The target is a BolA family transcriptional regulator from Alphaproteobacteria. Its site combines an exposed strand edge with a neighbouring helical surface rich in histidine, arginine and leucine.

Target sequence: MLKAQRIEEALKKVFQESSIDIVNDSEAHRGHAGYTDGETHFKVSIKSSKFSGMSRLQKHRCVHEALGPKLLSEIHALELQLTED

Starting minibinder, 92 residues: RELVIEVKLDRLFSEEEMDRVKEKARELAKRRGANADEMYSDFDPEVAVDGRRRGTFYFFAPFNGDAEEEEAADGDDNAVVVTYSYAALLAQ

A model of the two together, with the target as the first chain:
Amino acid sequence: MLKAQRIEEALKKVFQESSIDIVNDSEAHRGHAGYTDGETHFKVSIKSSKFSGMSRLQKHRCVHEALGPKLLSEIHALELQLTED
Amino acid sequence: RELVIEVKLDRLFSEEEMDRVKEKARELAKRRGANADEMYSDFDPEVAVDGRRRGTFYFFAPFNGDAEEEEAADGDDNAVVVTYSYAALLAQ
């Protein structure tokens, strides 16, 4: 299963009824250290009412907890855009 | 309780420069008594141009030892947050 799909499945469990956009940006980084198999660089945008009342750090932690340590360790570069809607 | 390192990238940084920020943050986490083997990071881009990024780089690492008591008491307010420019981080 592609890593983007694993990321999406993990996020959908926590961010139900939310806008989730995941882009595999790995090919833009081909030849850089940390690039291995086209599955190393991801941009994730989440718009969710679940973020209501959360500080910026709480939003990041919420996403990290949803992904879990195993999946996080498999991502070389993660970009997050986290918005309350 | 966890350590949060915020690094403000106030100009466009290449991926190589950002990898250096990661390595320096890892060293700092170790010196501050955090578990660098469990550290994770993400980036909040403000500007992205031609594979270069400006924005805020976040690093999260649990403290070794008894930090959990403070987290259990207060949740998200139990983070120790330190903020650096790139230059200040390198001086560490």
């Amino acid at each position: 299963m592609l890593k983007a799909q694993r990321i999406e499945e993990a996020l959908k469990k926590v961010f139900q009824e939310s806008s989730i956009d995941i882009v595999n940006d790995s090919e833009a980084h081909r030849g850089h250290a940390g690039y291995t198999d086209g599955e190393t660089h991801f941009k994730v945008s989440i718009k969710s009412s679940k973020f209501s009342g959360m500080s910026r750090l709480q939003k990041h932690r919420c996403v990290h907890e949803a992904l879990g340590p195993k999946l996080l360790s498999e991502i070389h570069a993660l970009e997050l855009q986290l918005t309350e809607d | 309780r966890e350590l949060v390192i915020e690094v403000k990238l106030d100009r466009l940084f290449s991926e190589e420069e950002m990898d250096r920020v990661k390595e320096k943050a890892r060293e700092l986490a170790k010196r501050r008594g955090a578990n660098a083997d469990e550290m994770y990071s993400d980036f909040d881009p403000e500007v992205a141009v031609d594979g270069r990024r400006r924005g805020t780089f976040y690093f999260f690492a649990p403290f070794n030892g008894d930090a959990e008591e403070e987290e259990a008491a207060d949740g998200d307010d139990n983070a120790v947050v330190v903020t650096y420019s790139y230059a200040a981080l390198l001086a560490q």

The binder's second strand pairs with the backbone of target L78 and L80. Its sheet also meets the target helix carrying R56, L57, H60, R61 and H64, while its first helix reaches target H29, H41 and H76. All structures and effects on binding here are computed predictions, presumably reasonable guesses, and none has been measured.

## Trial 1: G75W

Relative to the current lead, the starting design, G75W is predicted to bind about the same. Neither glycine nor tryptophan makes a lasting target contact from this binder loop, so the large ring apparently adds nothing. Glycine stays.

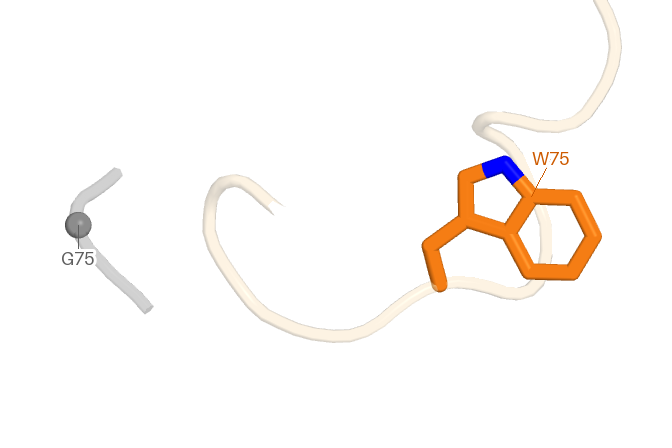
G75W, with the old binder overlaid on the new pose: the old side chain is gray, the new one orange, and target residues, blue in close-ups, are too distant to appear. Dashes in these pictures mark polar contacts in a single prediction; a bond that most other predictions lack is treated as absent in the text.

## Trial 2: R53Y

With R53Y, the modelled binding is far looser than the current lead's. On the binder's third strand, R53 forms salt bridges with target D25 and E79, despite lying near target K43. Tyrosine leaves no reliable pose, plausibly because a neutral ring cannot supply that charge pairing.

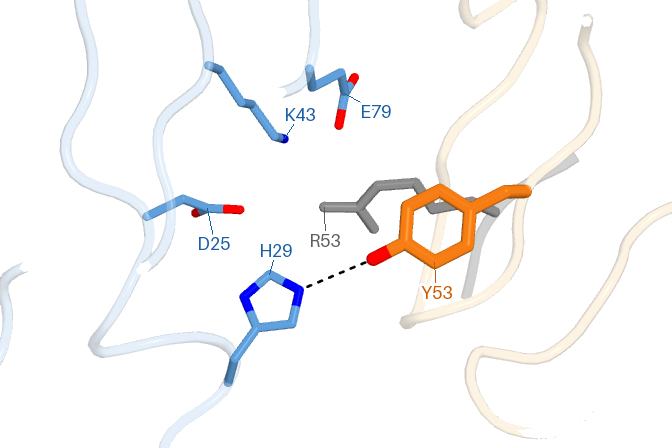
R53Y beside target D25, H29, K43 and E79.

## Trial 3: K22F

The K22F variant's engagement with the target is expected to fade sharply. From the binder's first helix, K22 donates a hydrogen bond to the backbone of target H76. Phenylalanine has no side-chain donor, which may be why the variant cannot be placed with confidence.

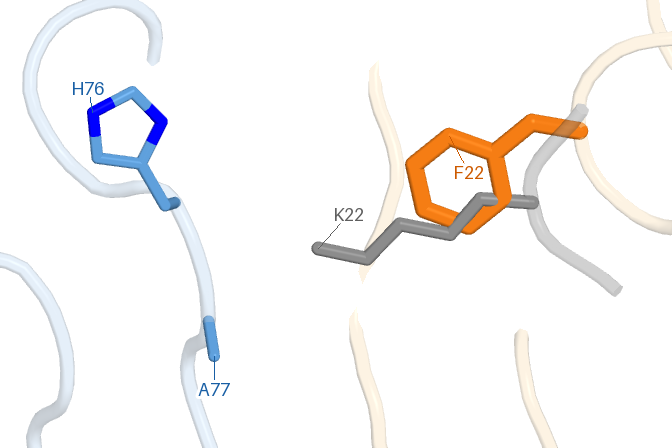
K22F with target H76 and A77.

## Trial 4: D42F

D42F seems to hurt predicted binding badly. Binder D42, on the second strand, hydrogen bonds to target H60 and H64 and rests against target L78 and L80. The variant has no dependable pose; a phenyl ring probably crowds this spot while leaving both histidines without their partner.

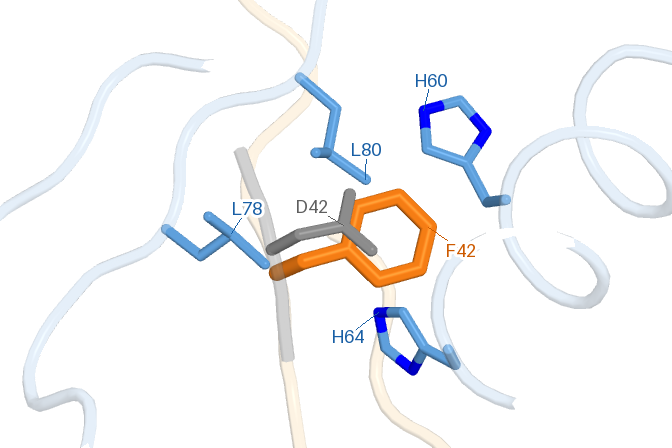
D42F among target H60, H64, L78 and L80.

## Trial 5: K22I and P45I

Relative to the current lead, K22I with P45I is predicted to bind far worse. The first replacement removes the donor to target H76. The second removes a second-strand proline that lies against target E79 and Q81 and hydrogen bonds to the latter through its backbone. The new pose is uncertain, and the loss cannot be divided between the two.

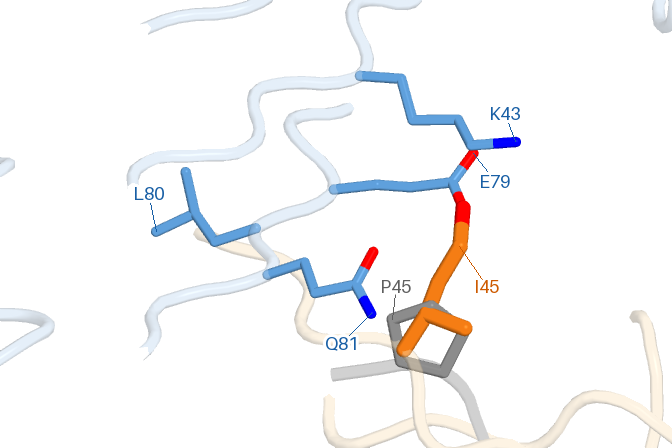
P45I near target K43, E79, L80 and Q81.

## Trial 6: D42N

With D42N, the binder is expected to hold more loosely than the current lead. Asparagine is about the size of aspartate but trades a charged oxygen for an amide nitrogen. That may suit the hydrogen bonds to target H60 and H64 less well, though there is no trustworthy pose to check.

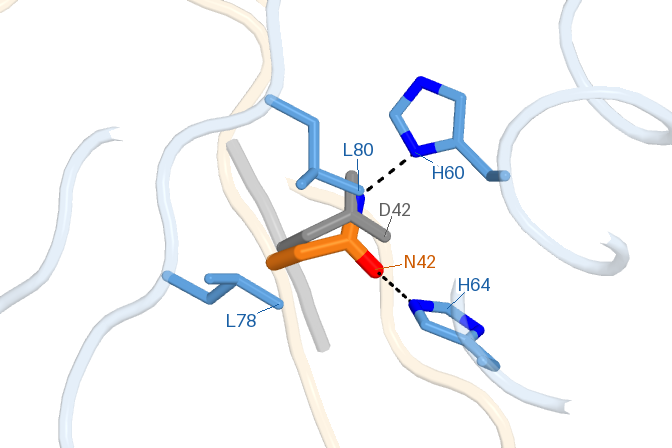
D42N with target H60, H64, L78 and L80.

## Trial 7: F60I

The F60I variant's computed engagement falls steeply. Binder F60, on the third strand, covers target L57 and H64. Isoleucine is also hydrophobic, yet gives no settled pose, suggesting that the ring's reach and flat face matter.

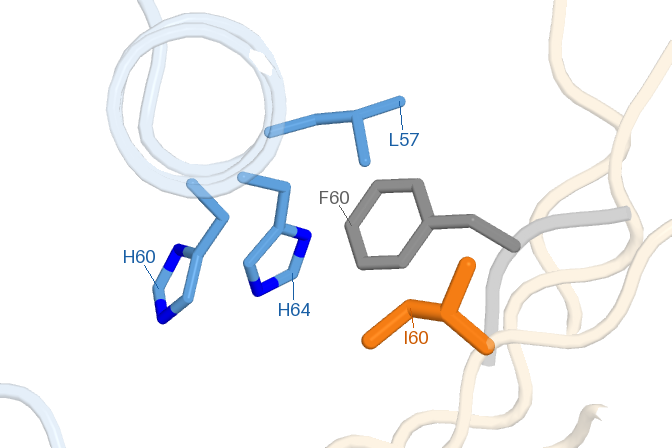
F60I facing target L57, H60 and H64.

## Trial 8: E15Y and Y40T

Together, E15Y and Y40T seem to help predicted binding, and both enter the current lead. On the binder's first helix, E15 hydrogen bonds to target H29, H32 and H41; tyrosine instead lies against target H29, H41 and A77 and hydrogen bonds to target E79. On the second strand, threonine keeps binder Y40's contact with target L72 and exchanges packing against target H64 for a hydrogen bond.

Elsewhere, binder D42 gains packing against target H64, and binder D44 now touches and hydrogen bonds to target H60. Binder R53 loses its salt bridge to target D25 and its packing against target E79, while binder Y58 loses its hydrogen bond to target R56. Either replacement, or both, could account for the net gain.

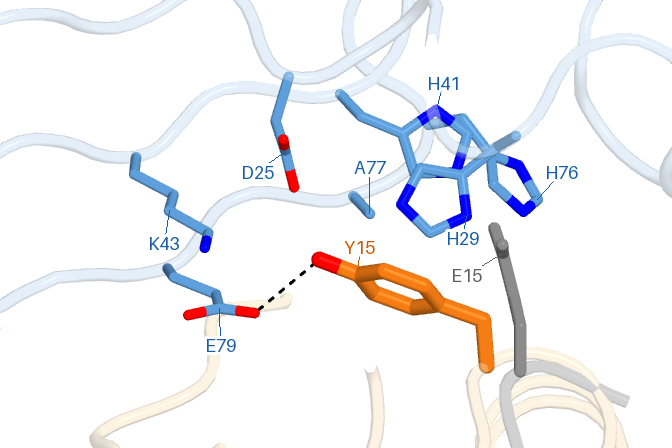
E15Y with surrounding target residues, including H29, H41, A77 and E79.

## Trial 9: D19H

Relative to the current lead, D19H is predicted to bind much worse. Binder D19, on the first helix, hydrogen bonds to target H76. Histidine yields no reliable pose, perhaps because its bulkier, mostly neutral ring is a poorer partner for that residue than a carboxylate.

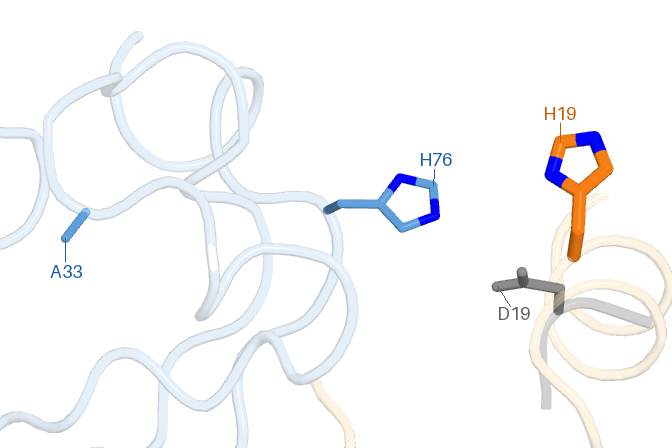
D19H near target A33 and H76.

## Trial 10: A79D

With A79D, the modelled binding is far looser than the current lead's. Alanine on the binder's fourth strand only grazes target R61, whereas aspartate forms a salt bridge with it. The contacts do not explain the loss, though the cost of stripping water from a carboxylate is one possibility.

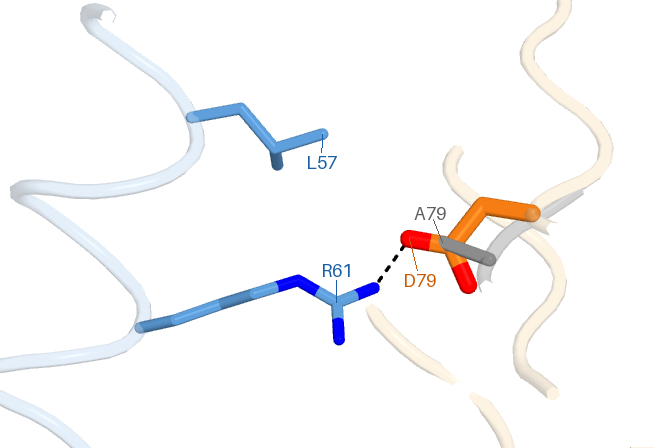
A79D beside target L57 and R61.

## Trial 11: R53Q

The R53Q variant's engagement is expected to weaken greatly. In the current lead, binder R53 still forms a salt bridge with target E79. Glutamine is polar but uncharged and, like tyrosine, leaves the pose unresolved. Both results point to a need for arginine's charge or reach.

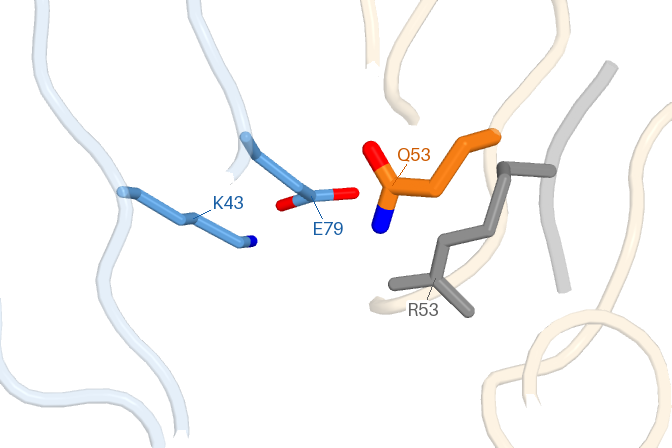
R53Q with target K43 and E79.

## Trial 12: D76V

D76V seems to help computed binding and is carried forward. Aspartate in this binder loop forms a salt bridge with target R61, while valine makes no persistent target contact, so the contacts alone do not account for the gain. Removing one charge from a very acidic loop may let it settle more favourably.

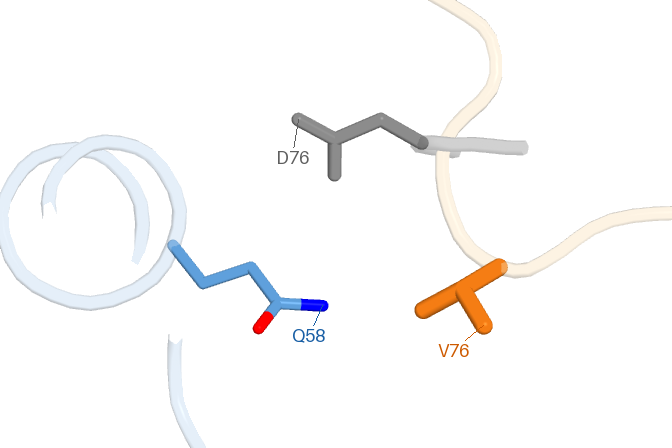
D76V near target Q58, with the old binder overlaid on the new pose.

## Trial 13: K22H and V76L

Relative to the current lead, K22H with V76L is predicted to bind far worse, and the pose is unreliable. Histidine may be too short to reproduce binder K22's hydrogen bond to the backbone of target H76. Binder V76 has no regular contact to lose, making K22H the likelier cause, but this trial does not separate them.

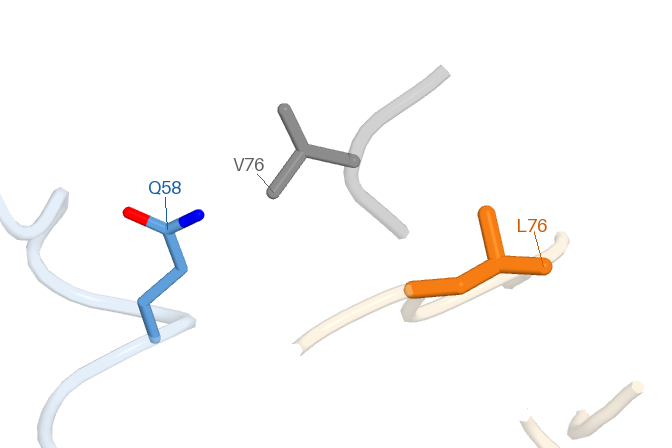
V76L near target Q58, with the variant overlaid on the earlier design's pose.

## Trial 14: D42H

With D42H, the binder is expected to hold much more loosely than the current lead. Binder D42 fits against target H60, H64, L78 and L80, hydrogen bonding to both histidines. Histidine can also form hydrogen bonds, yet gives no convincing pose. As with phenylalanine, the ring is probably too large.

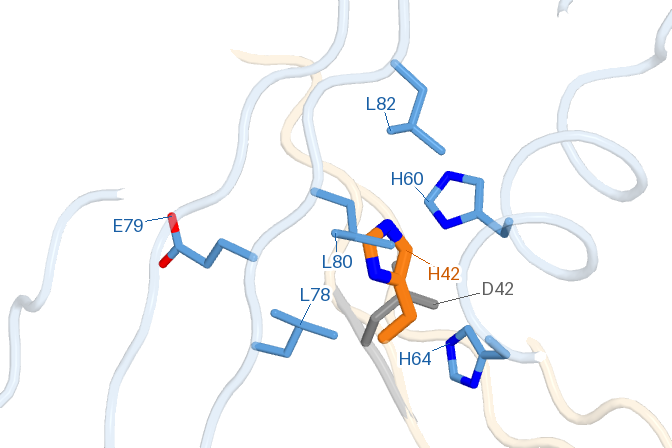
D42H with target residues including H60, H64, L78 and L80, the variant overlaid on the earlier design's pose.

## Trial 15: D42S

The D42S variant's predicted engagement strengthens, and it becomes the current lead. Serine keeps the hydrogen bonds to target H60 and H64 and the packing against target H64, L78 and L80, giving up only its packing against H60. Nearby, target L57 loses contact with binder F60 and gains it with binder V81.

A negative charge is therefore apparently dispensable here. A compact oxygen-bearing group seems to fit best, with asparagine perhaps presenting its donor and acceptor awkwardly and the two rings taking too much room.

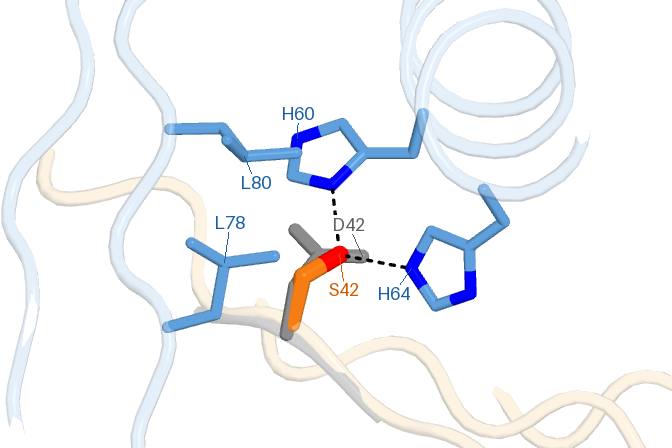
D42S among target H60, H64, L78 and L80.

## Trial 16: F60A

F60A seems to hurt modelled binding severely. In the current lead, binder F60 lies across target H60, R61 and H64, whereas alanine maintains no contact with the target. Taken with the isoleucine result, this suggests that the helical surface needs a broad side chain over it.

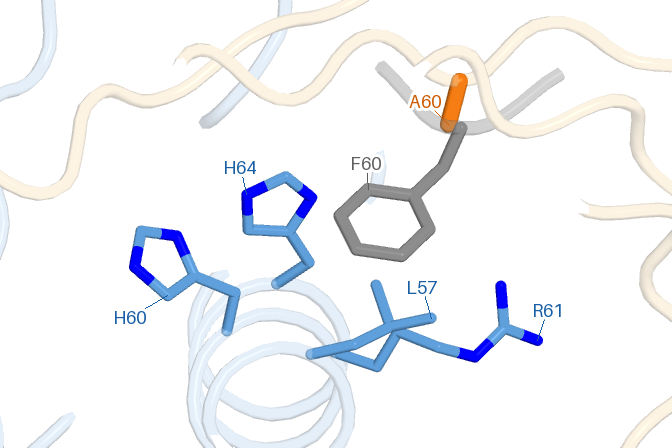
F60A opposite target L57, H60, R61 and H64.

## Trial 17: F43H

Relative to the current lead, F43H is predicted to bind worse. On the binder's second strand, histidine preserves phenylalanine's backbone pairing with target L78 and L80 and its packing against target E79, and adds a hydrogen bond to the L78 backbone. Binder P45 shifts from target Q81 to E79, and binder D44 and E46 gain packing against target R56. These contacts offer no clear reason for the loss, though partly burying a more polar ring may be costly. Phenylalanine stays.

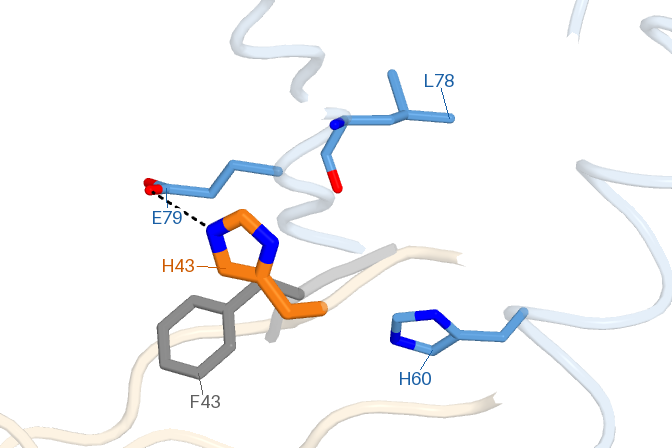
F43H with target H60, L78 and E79.

## The final design

The best design is that of trial 15, carrying E15Y, Y40T, D42S and D76V. It is predicted to bind far better than the start, with a confidently modelled interface.

Final sequence: RELVIEVKLDRLFSYEEMDRVKEKARELAKRRGANADEMTSSFDPEVAVDGRRRGTFYFFAPFNGDAEEEEAADGVDNAVVVTYSYAALLAQ

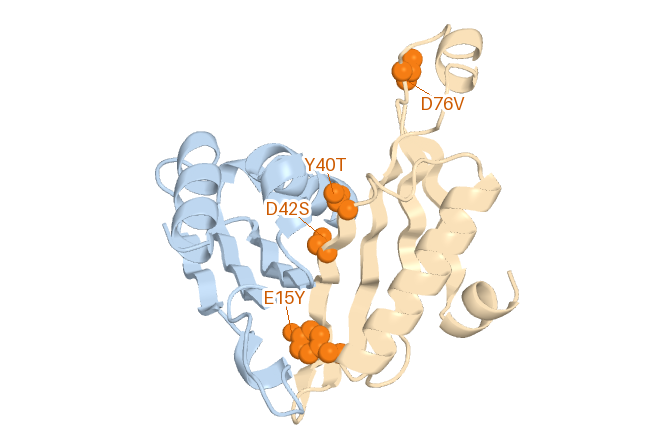
The whole final complex, with the target pale blue, the binder pale orange and side chains that differ from the start as orange spheres.

## What this target wants from a binder

The predictions favour a strand paired with target L78 and L80, with phenylalanine preferred to histidine at binder position 43. Beside it, they favour a small polar residue at binder position 42, serine being the best tried, to hydrogen bond to target H60 and H64. A broad aromatic side chain at binder position 60 covers the target helix. Binder Y15, against target H29 and H41, and binder T40, bonded to target H64, are supported as a pair.

Around this centre, the favoured polar contacts are binder R53 with target E79, and binder D19 and K22 with target H76. The replacements to avoid are rings or asparagine at binder position 42, smaller side chains at 60, aspartate at 79, and those that remove these polar contacts. A salt bridge is no guarantee of better predicted binding: at binder positions 76 and 79, valine and alanine respectively rank above an aspartate that pairs with target R61.